The target was an HTH hxlR-type domain-containing protein from Actinomycetota, a member of a family of helix-turn-helix DNA-binding proteins. The site combined a helical surface with neighbouring strands and a loop, and its partner was a minibinder of 66 residues.

Target sequence: MVRRGRECSVAEALEVVGERWSLLALREIMLGERRFNQIAENTGASRDILAARLRKLVDAGVLEKVQYEAHPPRHEYYPTEAGRALQPLLLGLMAWGDKYVHQGEPPTLWRHACGEVLEPATVCAHCGEPVNAPGTHAIRLGAVR

Starting binder: GLEVLEEMYVPELDPDEFTWKSPPDSEGLALGEVLLPDKNGKDELSLVRARWDEEKNAWLVKKLKQ

Co-folded model of the target and the binder:
Amino acid sequence: MVRRGRECSVAEALEVVGERWSLLALREIMLGERRFNQIAENTGASRDILAARLRKLVDAGVLEKVQYEAHPPRHEYYPTEAGRALQPLLLGLMAWGDKYVHQGEPPTLWRHACGEVLEPATVCAHCGEPVNAPGTHAIRLGAVR
Amino acid sequence: GLEVLEEMYVPELDPDEFTWKSPPDSEGLALGEVLLPDKNGKDELSLVRARWDEEKNAWLVKKLKQ
Repeated sequence: MVRRGRECSVAEALEVVGERWSLLALREIMLGERRFNQIAENTGASRDILAARLRKLVDAGVLEKVQYEAHPPRHEYYPTEAGRALQPLLLGLMAWGDKYVHQGEPPTLWRHACGEVLEPATVCAHCGEPVNAPGTHAIRLGAVR
Repeated sequence: GLEVLEEMYVPELDPDEFTWKSPPDSEGLALGEVLLPDKNGKDELSLVRARWDEEKNAWLVKKLKQ
């Protein structure tokens, strides 16, 4: 018997991306890295861990693996539409880390297309207010199993 | 040497995924570690001797018992 807890799309997302090295690999790909060796170097992940995480992300449709060399083959990793949809999450996590964890100047800054240094915010698409504004509450909960 | 448990051809391995532990021997096989799926599709870190085989267009991989 396997207890699964509350039916939850957050939990389902975490099955795909909820490992440290998965998120750090995605961060590197978001920064423009495409190749295994550079991702391994920049994340500090061991090769076996990184290989497992990249394979899982490809299998889940978050990344696509594109051969750029033959005999032997070498591959680059590109985000899919689903992968690109994770970028706001990673930027939000960076902003939270910059504010509450990191001491000193943020180590990484992004320039937004508006011309300003990026300050990520998560807002309700209907009204533009922060998603955690007072009065925000669940109206339906997944079943606990 | 170490006992060879299994021999296989694996076409899609990127040489950068190996952690190489030796240069190629007299048969062109190099010792290394690499993640390979088991029969159930679960990833397993394996000690291997491996070389690229041009005729097969694949890695010749000999899994070793540690």

No experimental measurements were involved: the structures and the effects on binding were all predicted by computation.

In the starting complex, a binder loop running from Asp14 to Glu17 lay against the target's Phe36, Asn37, Arg47, Pro72, Arg74 and His75. The binder's strands placed Leu35, Asp43 and Leu45 against the helical target residues Asp48, Ala51, Ala52 and Arg55, while its Trp52, Asn57 and Trp59 met the target loop from His71 to Pro73. Each design was made by swapping binder residues in the running best and was then compared with it.

## Design 1: D14V/L35I

With D14V/L35I, the binder was far less likely to bind, by the model. Its loop residue Asp14 had rested on target Arg74 and hydrogen-bonded to the backbone of target His75, while Leu35, in the second strand, had covered the target's Ala51 and Ala52. Valine's side chain cannot make that hydrogen bond, and isoleucine branches differently from leucine, so either swap could have contributed. The variant could not be placed reliably, and the starting binder was retained.

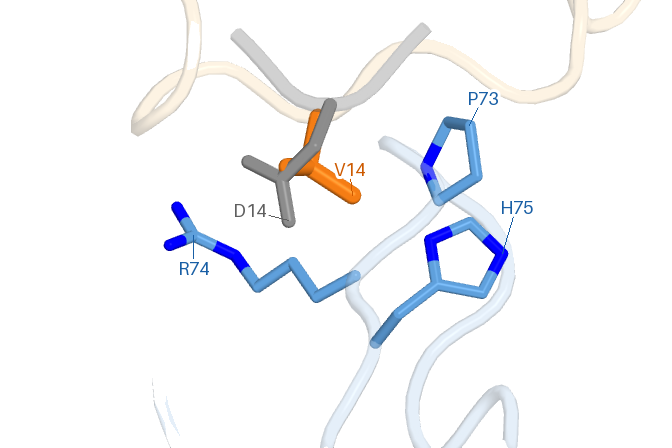
D14V beside target Pro73, Arg74 and His75, with the old side chain in gray, the new one in orange and target residues in blue. Throughout, dashed lines are the polar contacts of just the one model drawn; the discussion ignores those that don't recur across predictions.

## Design 2: L13N/E17Q

The model rated the loop swaps L13N/E17Q less likely to bind, and they were dropped. Binder Leu13 had only grazed target Pro73, whereas Glu17 had leaned on target Phe36. Losing a negative charge near an arginine-rich site may have mattered, but no dependable arrangement emerged, and the two effects could not be separated.

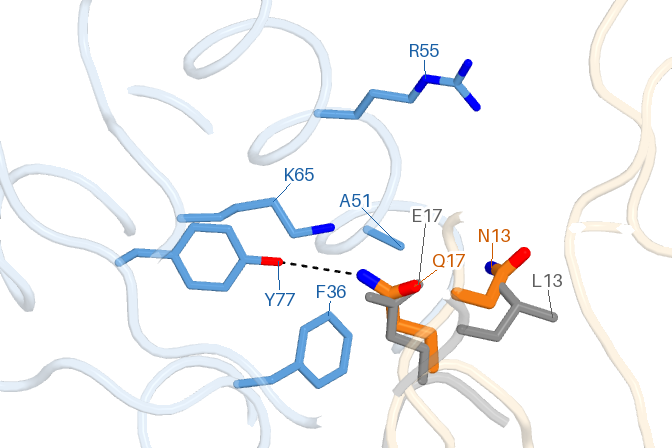
L13N/E17Q, shown with target Phe36, Ala51, Arg55, Lys65 and Tyr77.

## Design 3: E17A/E54L

E17A/E54L made binding far less likely by the model and was discarded. Alanine removed most of the side chain that had met target Phe36, and leucine replaced a loop glutamate that scarcely reached target His71. The binder also lost two negative charges, though its uncertain position left the cause open.

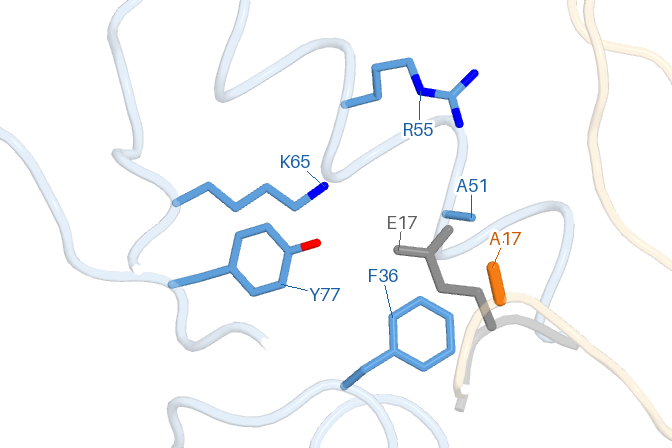
E17A laid onto the earlier design's pose, with target Phe36, Ala51, Arg55, Lys65 and Tyr77.

## Design 4: E54Q

The single swap E54Q gave a design that was more likely to bind, by the model, and it became the running best. This binder loop position brushed target His71 both as glutamate and as the neutral, similarly sized glutamine. That faint contact did not explain the gain.

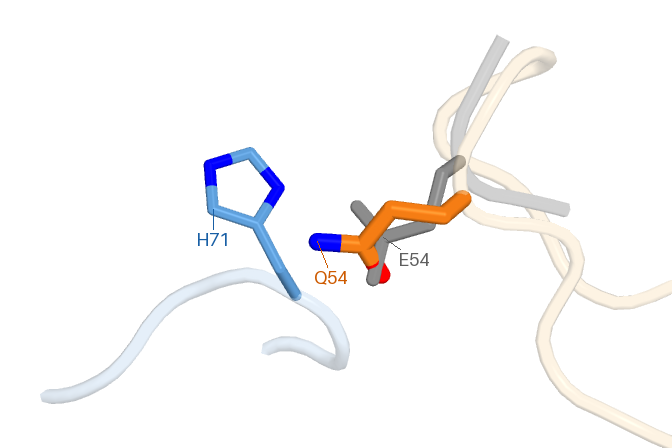
E54Q next to target His71.

## Design 5: E12K/E17P

After E12K/E17P, the model found binding far less likely, and design 4 stood. In that running best, binder Glu17 touched target Phe36 and Ala51 and formed a salt bridge with target Arg55, while Glu12 skimmed the target's Pro73 and His75. Proline cannot form the bridge and restricts the backbone, and lysine reversed a charge in the same loop. Either could have explained the lack of a well-defined complex.

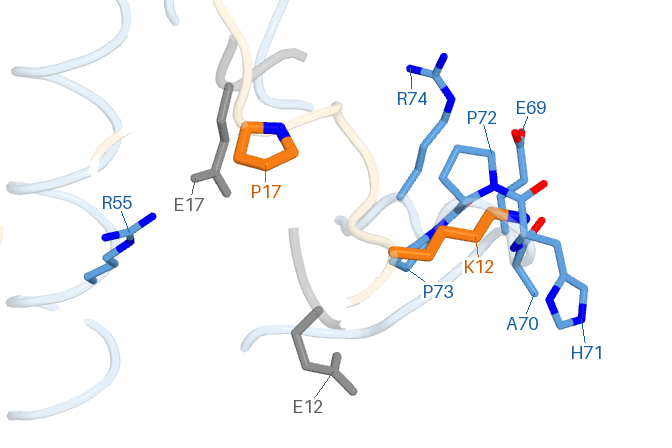
E12K/E17P superimposed on the earlier pose, with target Arg55 and Glu69 through Arg74.

## Design 6: L45Q

L45Q left the binder far less likely to bind, by the model, and was not kept. Leu45, in the binder's third strand, had sat against target Asp48, and with glutamine no reliable placement was found. Although the partner was charged, this position apparently suited a nonpolar side chain, perhaps because leucine fitted against the carbon atoms of the aspartate or supported the binder's own sheet.

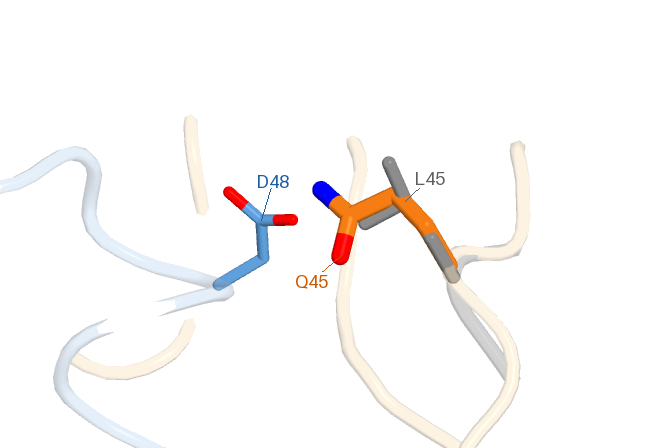
L45Q laid onto the earlier pose, beside target Asp48.

## Design 7: E12I/N57Y

By the model, E12I/N57Y was far less likely to bind than design 4, which remained in place. Asn57, in the binder's fourth strand, had hydrogen-bonded to target His71, and tyrosine was probably too large to reproduce that geometry. Isoleucine simultaneously removed a charge near target Pro73 and His75. The complex was too uncertain to show which mattered more.

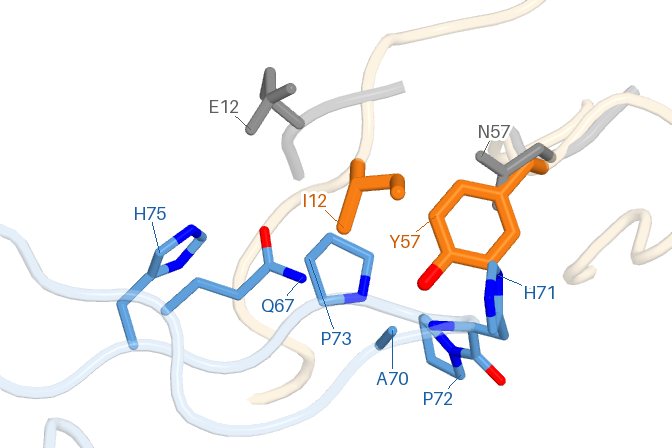
E12I/N57Y overlaid on the earlier pose, with target Gln67, Ala70 through Pro73, and His75.

## Design 8: D14R/N57K

The pair D14R/N57K was far less likely to bind in the model and was set aside. It replaced the binder residues that had hydrogen-bonded to target His75 and His71, respectively, with long, positive side chains. Repulsion between the new arginine and target Arg74 was plausible, but there was no trustworthy structure to confirm it.

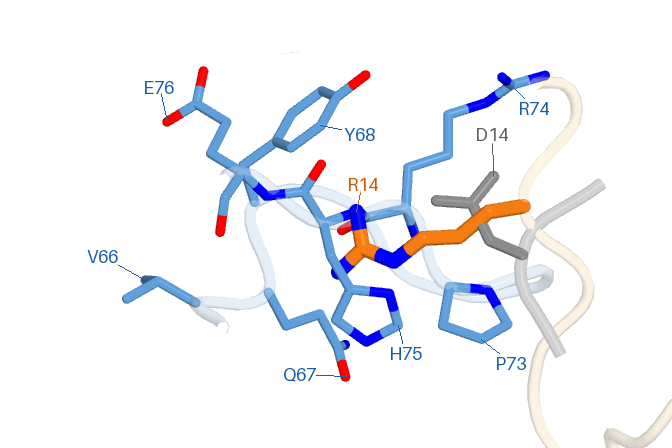
D14R laid onto the earlier pose, with target Val66 through Tyr68 and Pro73 through Glu76.

## Design 9: E12F/P15G

Binding became far less likely, by the model, with E12F/P15G, so neither swap went forward. Binder Pro15 had nestled against target Pro72 and Arg74. Glycine removed that ring and presumably loosened the loop, while phenylalanine put a bulky, uncharged group at position 12. The binder no longer had a clear placement, and neither swap could be singled out.

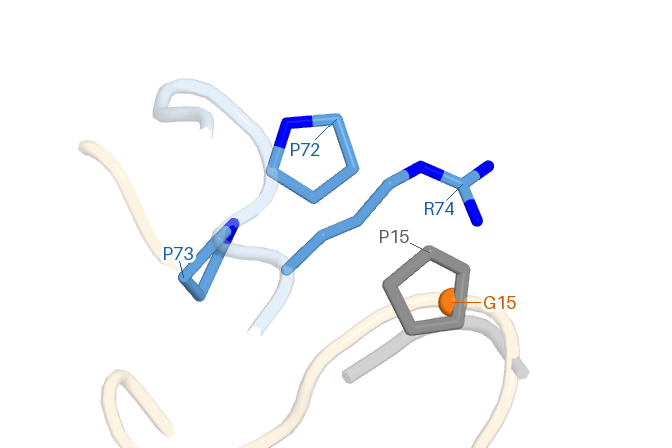
P15G superimposed on the earlier pose, with target Pro72, Pro73 and Arg74.

## Design 10: E17Y

E17Y was less likely to bind according to the model, leaving the running best unchanged. Tyrosine preserved the contact with target Phe36 and hydrogen-bonded to target Tyr77, and binder Asp14 gained a hydrogen bond to target His75. However, the contact with target Ala51 and the salt bridge to target Arg55 disappeared. The new bonds seemingly did not repay those losses.

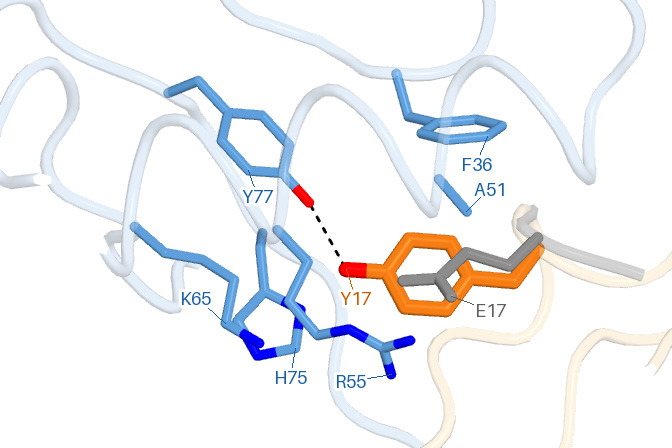
E17Y among target Phe36, Ala51, Arg55, Lys65, His75 and Tyr77.

## Design 11: E17R

The model judged E17R far less likely to bind, and the swap was dropped. A positive side chain now occupied the binder position that had paired with target Arg55, and no convincing complex formed. Charge repulsion would explain why arginine fared worse than the neutral tyrosine.

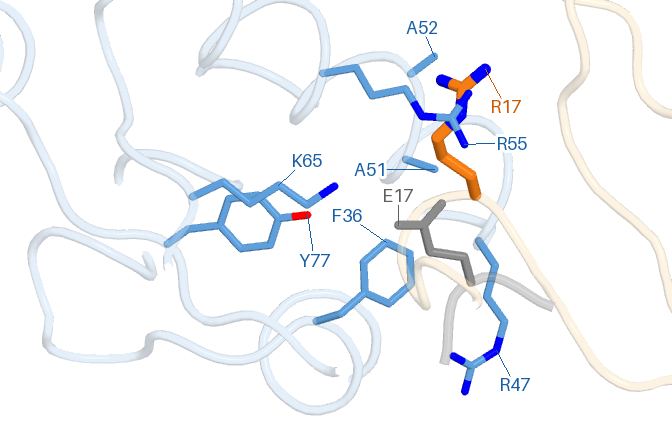
E17R overlaid on the earlier pose, with target residues including Phe36, Arg47, Arg55 and Lys65.

## Design 12: L36V/Q54E

With L36V/Q54E, the binder was more likely to bind, by the model, and became the running best. Binder position 36, in the second strand, had no persistent target contact before or after, and position 54 still only brushed target His71. Because Q54E undid the earlier swap, this design differed from the start by L36V alone, which pointed to valine as beneficial. The contacts offered no reason, although valine's preference for strands might have steadied the fold.

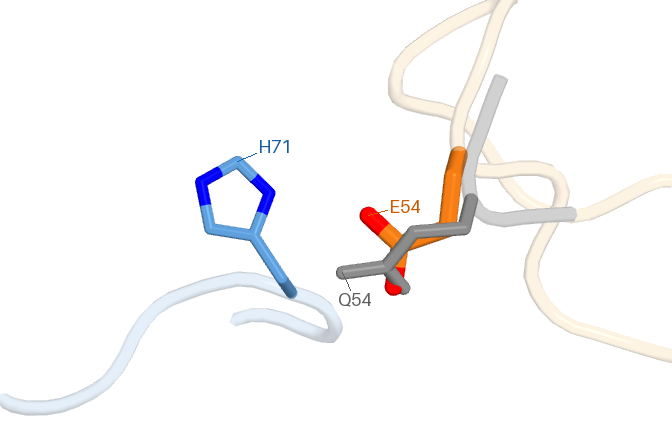
Q54E next to target His71.

## Design 13: E17R/D43P

E17R/D43P proved far less likely to bind in the model, and design 12 was retained. Binder Glu17 and Asp43 had each formed a salt bridge with target Arg55, so the swaps removed both of its acidic partners, and the binder could not be positioned with confidence. Proline may also have disturbed the third strand, but E17R had already been very damaging alone.

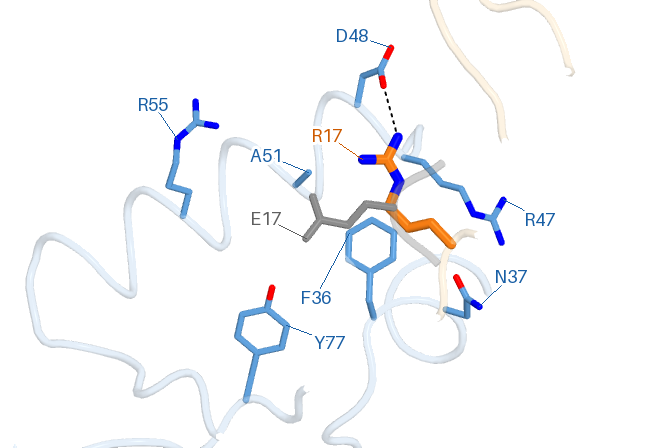
E17R shown with target residues including Phe36, Arg47, Asp48 and Arg55.

## Design 14: M8I

M8I left the binder about as likely to bind as before, by the model, and the running best did not change. Neither methionine nor isoleucine at this position in the first strand kept up any contact with the target, consistent with a tolerated exchange of hydrophobic residues away from the interface.

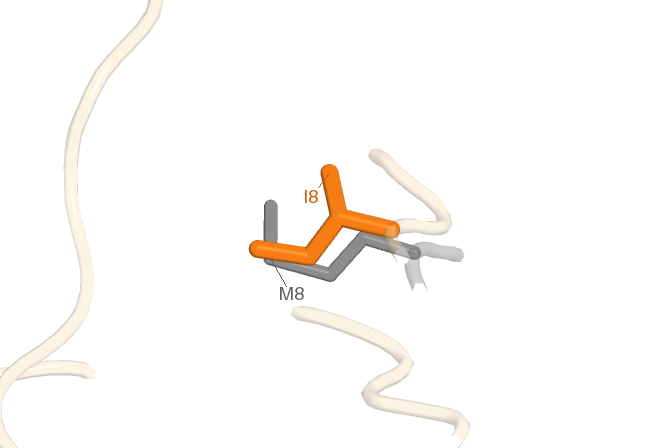
M8I, with no target residue close enough to be drawn.

## Design 15: D16Y

By the model, D16Y made binding far less likely, and it was discarded. Binder Asp16 had lain against the target's Phe36 and Asn37, hydrogen-bonded to that asparagine and formed a salt bridge with target Arg74, while its backbone bonded to target Arg47. A large, neutral ring probably could not fit this polar network, and the variant had no well-defined position.

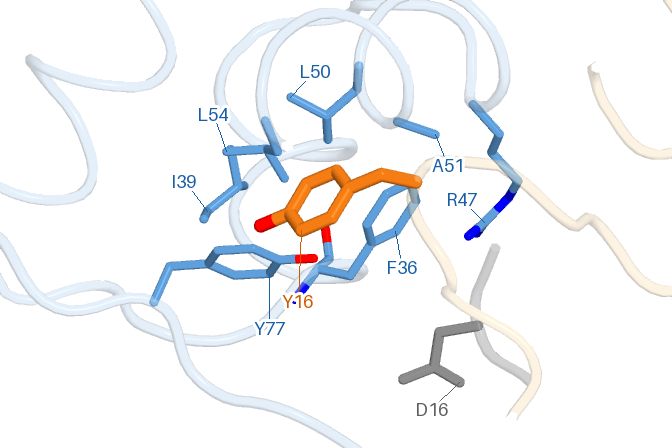
D16Y laid onto the earlier pose, with target residues including Phe36, Ile39, Arg47 and Leu50.

## Design 16: D16G/F18R

The design carrying D16G/F18R was far less likely to bind, by the model, and was not taken further. Glycine removed the binder carboxylate that had engaged target Asn37 and Arg74, and arginine added a positive charge where Phe18 had lightly touched target Arg47. The poorly determined complex agreed with a need for Asp16, although the second swap may have contributed.

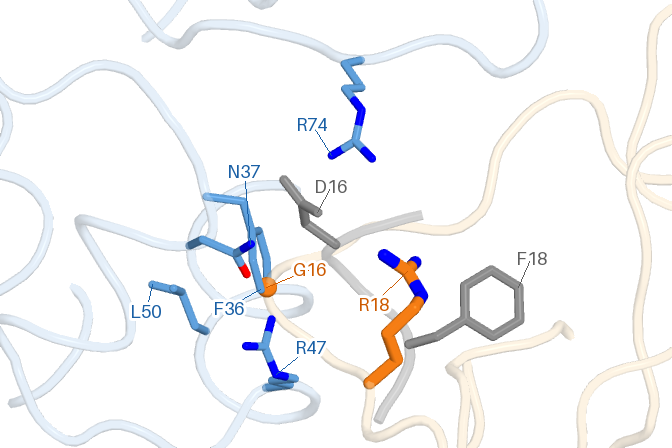
D16G/F18R superimposed on the earlier pose, with target Phe36, Asn37, Arg47, Leu50 and Arg74.

## Design 17: M8I/E12D

The model rated M8I/E12D more likely to bind, and both swaps were kept. In design 12, binder Glu12 had formed a salt bridge with target Lys65. The shorter aspartate preserved that bridge and added a hydrogen bond to target His75. Since M8I alone had made little difference, the gain most probably came from E12D.

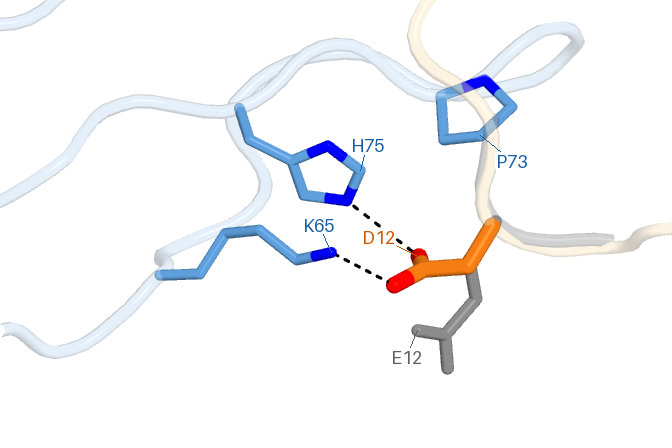
E12D with target Lys65, Pro73 and His75.

## The resulting binder and its interface

Design 17 was the best overall. It differed from the start by M8I/E12D/L36V and was far more likely to bind, by the model, with a confidently predicted interface.

Final binder: GLEVLEEIYVPDLDPDEFTWKSPPDSEGLALGEVLVPDKNGKDELSLVRARWDEEKNAWLVKKLKQ

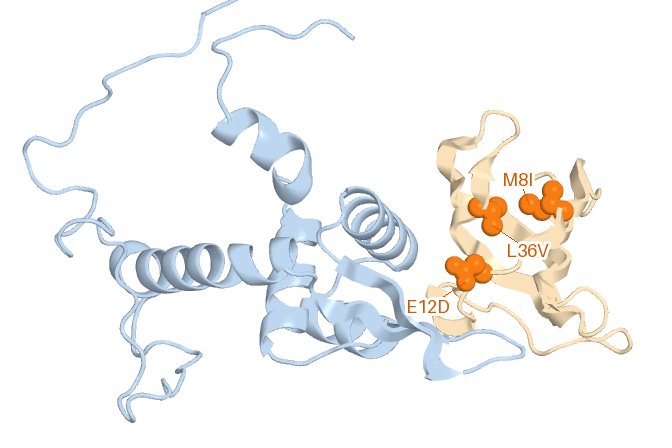
The whole final complex, with the target in pale blue, the binder in pale orange and side chains that differ from the start as orange spheres.

The predictions favored an acidic binder loop facing the target's basic residues. Asp12 paired with target Lys65, Asp14 and Asp16 with target Arg74, and Glu17, joined by the strand residue Asp43, with target Arg55. Around these, the binder's Pro15, Trp52 and Trp59 presented rings to target Pro72 and its neighbours, Leu35 and Leu45 covered the helical surface, and the Asn57 amide bonded to target His71. Away from the contacts, valine was preferred at binder position 36.

Support was most direct for aspartate at binder positions 12 and 16, glutamate at 17 and leucine at 45. Positions 14, 15, 35, 43 and 57 were changed only alongside other swaps, and the tryptophans were never varied. On that evidence, the predictions favored keeping the loop's carboxylates and proline, avoiding positive or bulky aromatic replacements for its acids, and leaving position 45 nonpolar.